A histidine on a helix of intestinal fatty acid-binding protein from Xenopus laevis marks the target site, lying between a hydrophobic patch and a polar stretch of loop and strand. The binder is an 88-residue helical minibinder. All structures and outcomes here reflect a computed view of the interface, not laboratory measurements.

Target sequence: AFDGTWKVDRSENYEKFMEVMGVNIVKRKLGAHDNLKVIIQQDGNNFTVKESSTFRNIEIKFTLAQPFEYSLADGTELNGAWFLQDNQLLGTFTRKDNGKVLQTTRQIIGDELVQTYEYEGTESKRIFKRG

Starting binder: QSEPELISRLLVDFIDDLEAIVDSEGGADEIREAFSDRFFRRYVRNFKEPAKHLSRREKRRLKRLLQRIARILRVNISDATYERVLFN

Backbone model:
């Protein structure tokens, strides 16, 4: 289950991903060192996700398959939804500023939460451990 | 403790990255365009909770690292702000 407190442990290709997303260089360097913590609470199809980092502290609530709006830490506005398939959370989000699509996943692999990102052919991962 | 060492490592790595940007062609201008005093004040405030679990020496080190970042970014944060956030 996804429930619990998760702290980012390591990232792969995340700075390049942010660059392709158009994040300025200072925010990319901040993002590379953001000390991200995510607290996930699931109740059926309803999720509450609290994100805590050096950038911000926010709470996001969503229902599977129902669109919602979400702002990335750099201010990029997204509209999309999360789906659950084969024990993976699959997120598809459209950027409001250009209509391009960010695909993201969350999956438990062993004792780690693995979040992937795909945008315009660039792939990235952020791997979390319980914290 | 991994928590105090992690925080210091993250800030040192960020400082190293910022210094490399400043040394690059046009990098100082990019920094000035990216940041405001308000943004950095909020960034500093995010250390309040972690600071509660640091020794006085660790808090002083954290303050010095944040002040170094502020100097690179050319933002103005009062000493009182650092004291209120880190030592209270």
């Amino acid at each position: 289950a996804f429930d619990g407190t998760w702290k980012v442990d390591r990232s792969e290709n995340y700075e390049k991903f942010m660059e392709v997303m158009g994040v300025n260089i200072v925010k990319r360097k901040l993002g590379a060192h953001d000390n991200l913590k995510v607290i996930i609470q699931q109740d059926g199809n309803n999720f509450t996700v609290k994100e805590s980092s050096t950038f911000r502290n926010i709470e996001i609530k969503f229902t599977l398959a129902q669109p919602f709006e979400y702002s990335l830490a750099d201010g990029t506005e997204l509209n999309g939804a999360w789906f659950l398939q084969d024990n993976q959370l699959l997120g598809t989000f459209t950027r409001k500023d250009n209509g391009k699509v960010l695909q993201t996943t969350r999956q438990i692999i062993g004792d780690e939460l693995v979040q992937t990102y795909e945008y315009e052919g660039t792939e990235s991962k952020r791997i979390f451990k319980r914290g | 403790q991994s928590e105090p060492e992690l925080i210091s490592r993250l800030l040192v790595d960020f400082i190293d990255d910022l210094e490399a940007i400043v040394d690059s062609e046009g990098g100082a201008d990019e920094i000035r365009e990216a940041f405001s005093d308000r943004f950095f004040r909020r960034y500093v405030r995010n250390f309040k909770e972690p600071a509660k679990h640091l020794s006085r020496r660790e808090k002083r080190r954290l303050k010095r690292l944040l002040q170094r970042i502020a100097r690179i970014l050319r933002v103005n944060i009062s000493d009182a702000t650092y004291e209120r956030v880190l030592f209270n």

At the start, binder helix 1 runs along target Ile25, Lys29, Leu30, His33 and Asn35. Helix 2 meets target Ile25 and Val26, and helix 3 covers target Leu30, Thr54 and Phe55. Each mutant is compared with the parent, meaning the best design so far.

## Valine at 30

The binder is modified through p.Glu30Val, and its predicted affinity falls. The helix 2 glutamate rests against target Ile25, whereas the mutant cannot be placed reliably. Valine's branched β-carbon may suit this helix poorly, but that is only an inference.

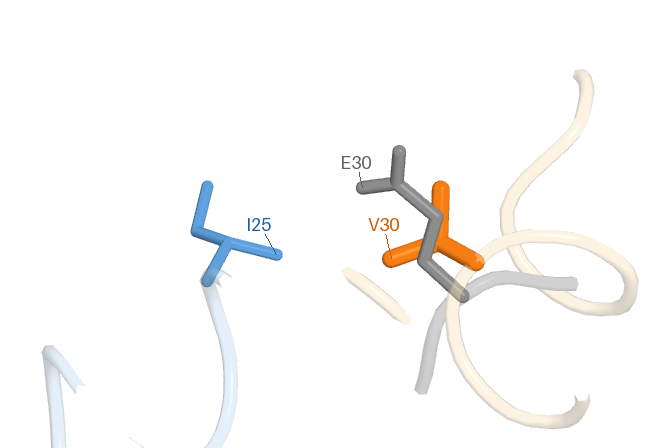
The p.Glu30Val change, with the old side chain gray, the new one orange and target Ile25 blue. The close-ups each come from a single predicted structure, whose polar contacts are dashed; the text goes by what most predictions agree on, which may be fewer bonds.

## Tyrosine at 18

Under p.Leu18Tyr, modelled binding is essentially unaffected. The helix 1 leucine only grazes target Val26, while tyrosine hydrogen-bonds to its backbone and lies against Val26, Lys29 and Leu30. Binder Leu10 and Phe14 lose contact with target His33 and Lys29 respectively, perhaps offsetting the gains.

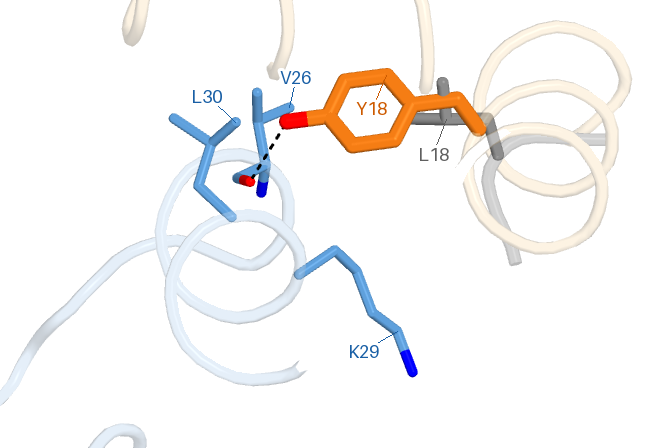
The p.Leu18Tyr change beside target Val26, Lys29 and Leu30.

## Histidine at 14

Given p.Phe14His, the mutant is expected to bind less well than the parent. The helix 1 phenylalanine sits against target Lys29, Leu30 and His33; with histidine, no dependable arrangement emerges. A polar ring probably matches this largely nonpolar surface poorly.

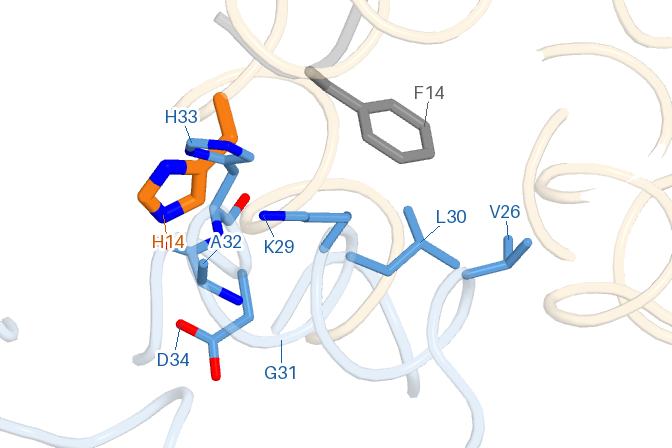
The p.Phe14His mutant laid onto the parent's pose, near target Lys29, Leu30 and His33.

## Glutamate at 17

With p.Asp17Glu, predicted affinity holds steady. Both acids, on helix 1, touch target Lys29 and hydrogen-bond to target His33. The longer glutamate adds a salt bridge to Lys29 but approaches the like charge of target Glu15, so attraction and repulsion may cancel.

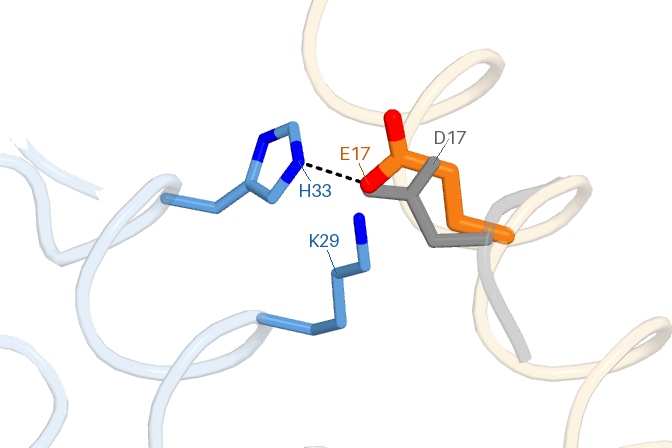
The p.Asp17Glu change with target Lys29 and His33.

## Tyrosine at 17

Under p.Asp17Tyr, the interaction is predicted to be strongly disfavoured. Aspartate's contacts with target Lys29 and His33 give way to an uncertain binding geometry. A bulky, neutral ring seems a poor substitute for a small acid beside a lysine.

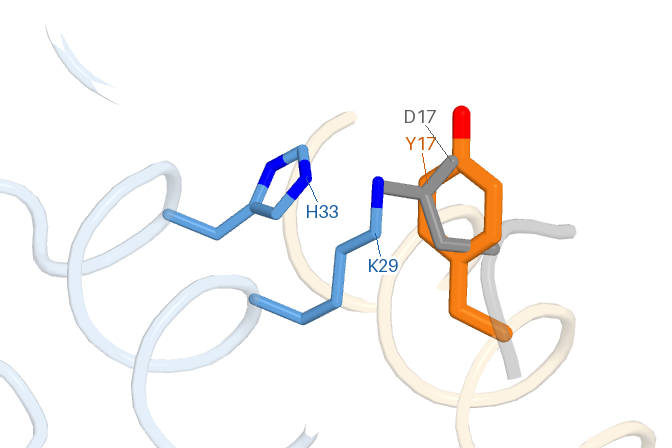
The p.Asp17Tyr change with target Lys29 and His33.

## Tryptophan at 17

Given p.Asp17Trp, binding is expected to fall short of the parent's. The carboxylate that engages target His33 is again removed, and no trustworthy complex results, suggesting the same mismatch of size and charge.

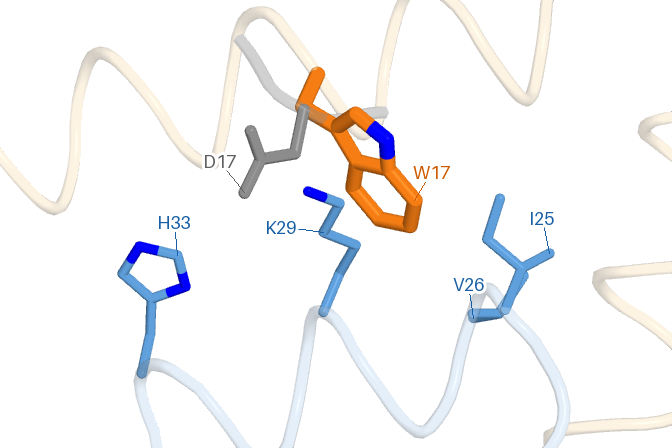
The p.Asp17Trp change near target Ile25, Val26, Lys29 and His33.

## Leucine at 14

The binder is modified through p.Phe14Leu, and its predicted affinity rises sharply. Leucine keeps phenylalanine's partners, target Lys29, Leu30 and His33. Elsewhere, binder Asp17 gains a salt bridge to target Lys29, Ile21 reaches target Val26, and Glu30 hydrogen-bonds to target Asn24. The smaller hydrophobic side chain plausibly lets the helices settle together. This mutant becomes the parent.

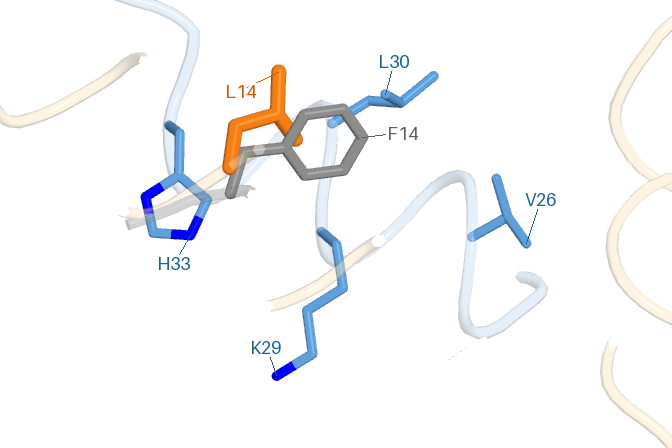
The p.Phe14Leu change among target Val26, Lys29, Leu30 and His33.

## Histidine at 7

Under p.Ile7His, the modelled interaction is disfavoured. Either side chain on helix 1 merely brushes target Asn35, but binder Leu10 loses its contacts with target His33 and Asn35. The cost may therefore be indirect.

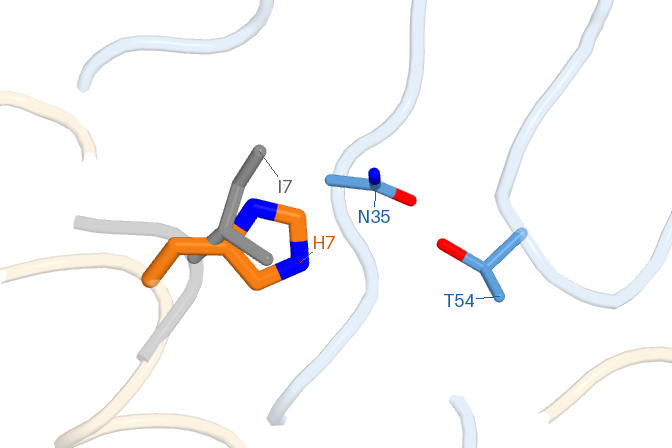
The p.Ile7His change with target Asn35 and Thr54.

## Arginine at 10

Given p.Leu10Arg, the mutant is expected to surpass the parent in binding. The helix 1 leucine leans on target His33 and Asn35. Arginine keeps the His33 contact and hydrogen-bonds to target Asn35 and the backbone of Val8 and Asp9, while binder Glu3 and Ile7 gain contacts nearby. Its long reach and hydrogen-bond donors appear well suited to this strand. The change is carried forward alongside p.Phe14Leu.

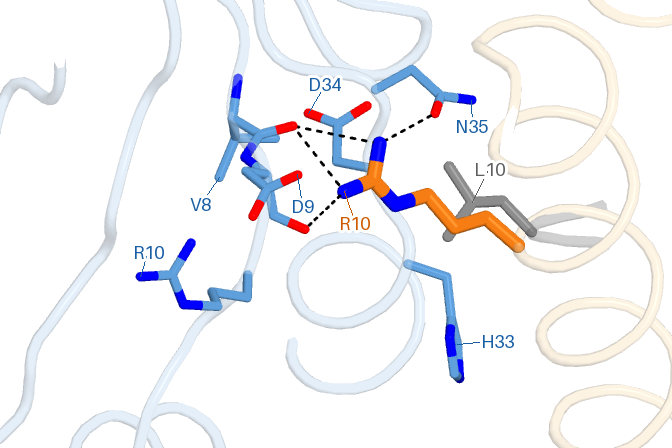
The p.Leu10Arg change beside target Val8, Asp9, His33 and Asn35.

## Leucine at 47

With p.Phe47Leu, computed affinity rises. Both residues meet target Thr54 from helix 3. Binder Arg42 gains a hydrogen bond to the backbone of target Phe55, although other contacts lapse, including that of binder Tyr43 with Phe55. A smaller side chain may seat the helix better against this loop. The change joins the parent.

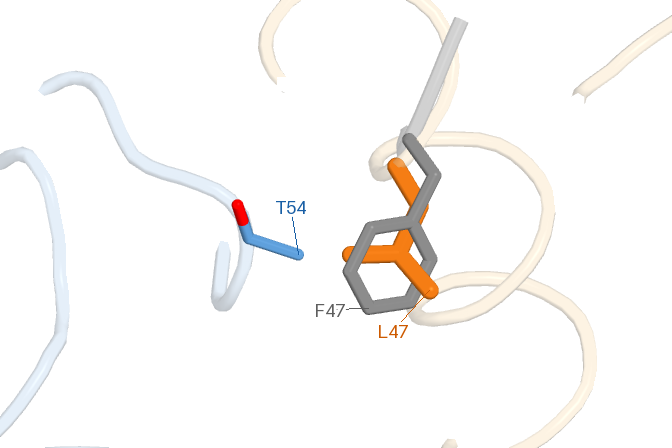
The p.Phe47Leu change beside target Thr54.

## Lysine at 10

Under p.Arg10Lys, binding is predicted to weaken. Lysine retains the charge but loses arginine's hydrogen bonds, scarcely reaching target Val8, Asp9, His33 and Asn35. This suggests that the broad guanidinium group matters more than charge alone.

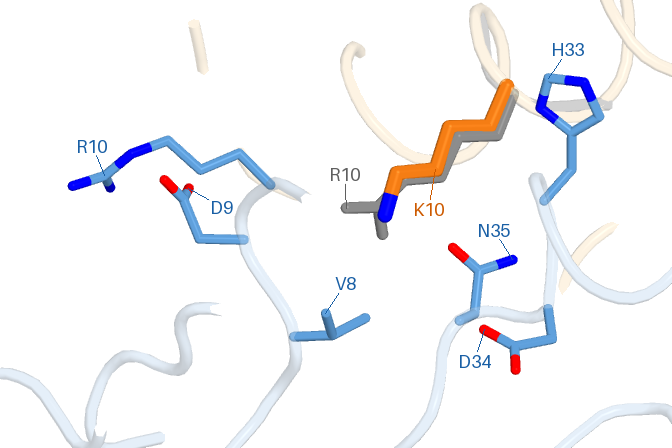
The p.Arg10Lys change with target Val8, Asp9, His33 and Asn35.

## Glycine at 13

Given p.Asp13Gly, the mutant is expected to roughly equal the parent in binding. This helix 1 position gives up most of its contact with target His33, while binder Arg10 gains a backbone hydrogen bond with that histidine, possibly compensating. The parent keeps aspartate.

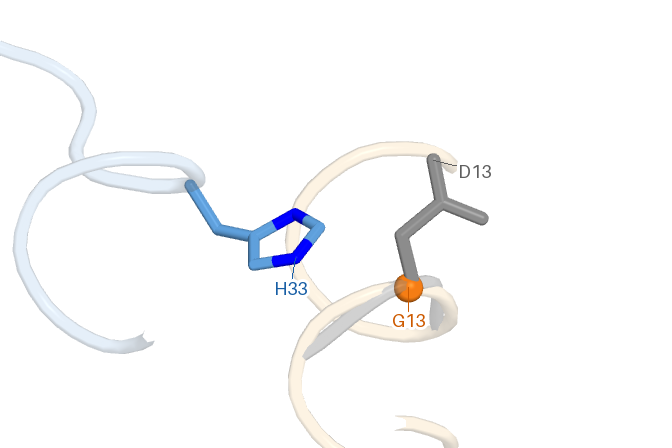
The p.Asp13Gly change beside target His33.

## Serine at 30

The binder is modified through p.Glu30Ser, and its predicted affinity holds steady. Serine keeps a backbone hydrogen bond with target Asn24 but loses glutamate's side-chain bond to it and the contact with target Ile25. Those interactions appear dispensable.

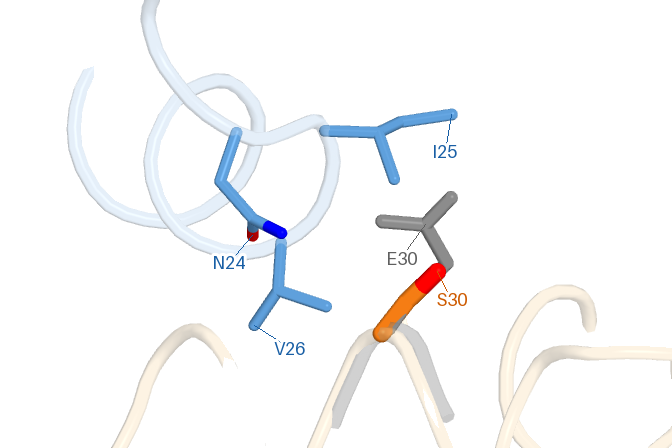
The p.Glu30Ser change near target Asn24, Ile25 and Val26.

## Leucine at 30

Under p.Glu30Leu, modelled binding is about the same. Leucine preserves contact with target Ile25, while binder positions 30 and 33 lose their hydrogen bonds to target Asn24. Since serine and leucine are both tolerated, valine's penalty may reflect its shape or the different parent it is made in. Glutamate stays.

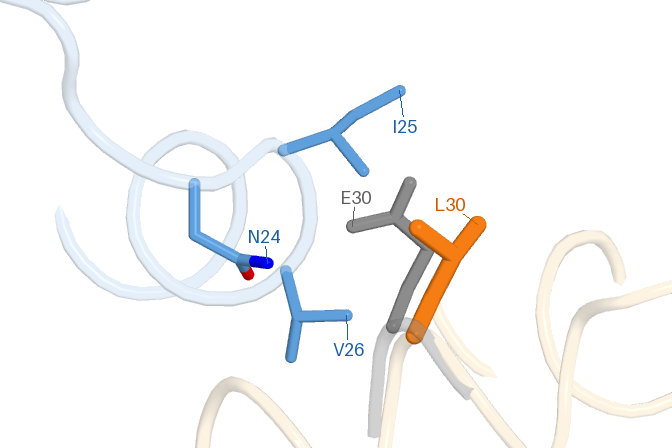
The p.Glu30Leu change near target Asn24, Ile25 and Val26.

## Lysine at 18

Given p.Leu18Lys, binding is expected to fall far short of the parent's. Leucine hardly meets the target, whereas lysine presses against target Val26 and Leu30. Binder Ile31 also loses target Val26, and Glu33 loses its bond to target Asn24. Burying a charge in this hydrophobic patch is the likely cost, consistent with neutral tyrosine being tolerated.

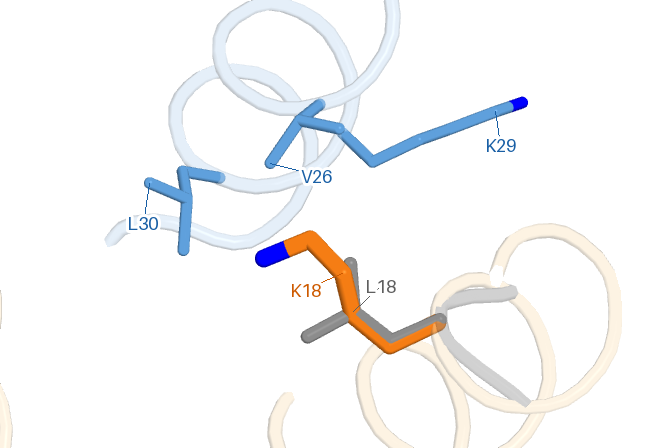
The p.Leu18Lys change beside target Val26, Lys29 and Leu30.

## Glutamate at 17, revisited

With p.Asp17Glu in the current parent, predicted affinity again holds steady. Aspartate already forms the salt bridge to target Lys29 and the hydrogen bond to His33. Glutamate reproduces both while nearing target Glu15, and the change is not kept.

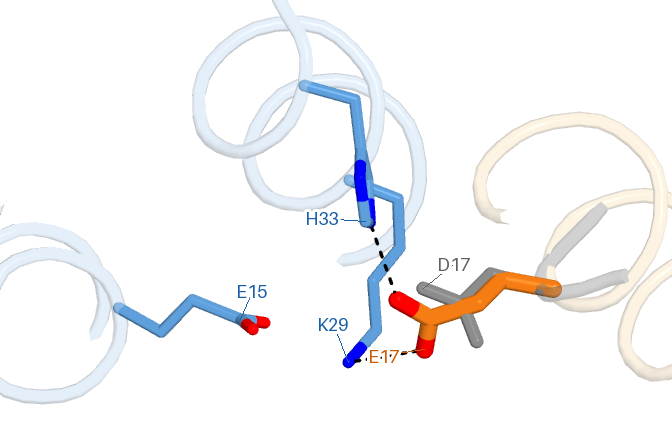
The p.Asp17Glu change with target Glu15, Lys29 and His33.

## The resulting design

The best design carries p.Leu10Arg+p.Phe14Leu+p.Phe47Leu and is predicted to bind far better than the start.

Final binder: QSEPELISRRLVDLIDDLEAIVDSEGGADEIREAFSDRFFRRYVRNLKEPAKHLSRREKRRLKRLLQRIARILRVNISDATYERVLFN

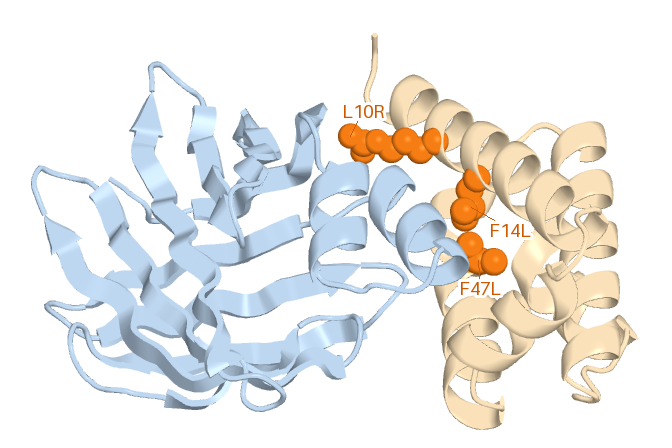
The whole final complex, with the target pale blue, the binder pale orange and the side chains that differ from the start as orange spheres.

The predictions favour a binder whose helix 1 surrounds target His33 with complementary side chains. Arginine at 10 reaches the target's strand backbone, leucine at 14 fits against target Lys29 and Leu30, and either acid at 17 pairs with Lys29 and His33. Hydrophobic binder residues Ile21, Ile31, Ala34, Phe35 and Phe39 cover the target's Ile25, Val26 and Leu30 patch, though none is varied here. Against target Thr54, leucine at 47 is preferred to phenylalanine.

Binder positions 13 and 30 are more forgiving, and extra contacts alone do not ensure better predicted binding. The predictions argue against histidine at 7 or 14, lysine at 10, tryptophan at 17 and valine at 30, and most strongly against tyrosine in place of the acid at 17 or lysine at 18, beside the hydrophobic patch.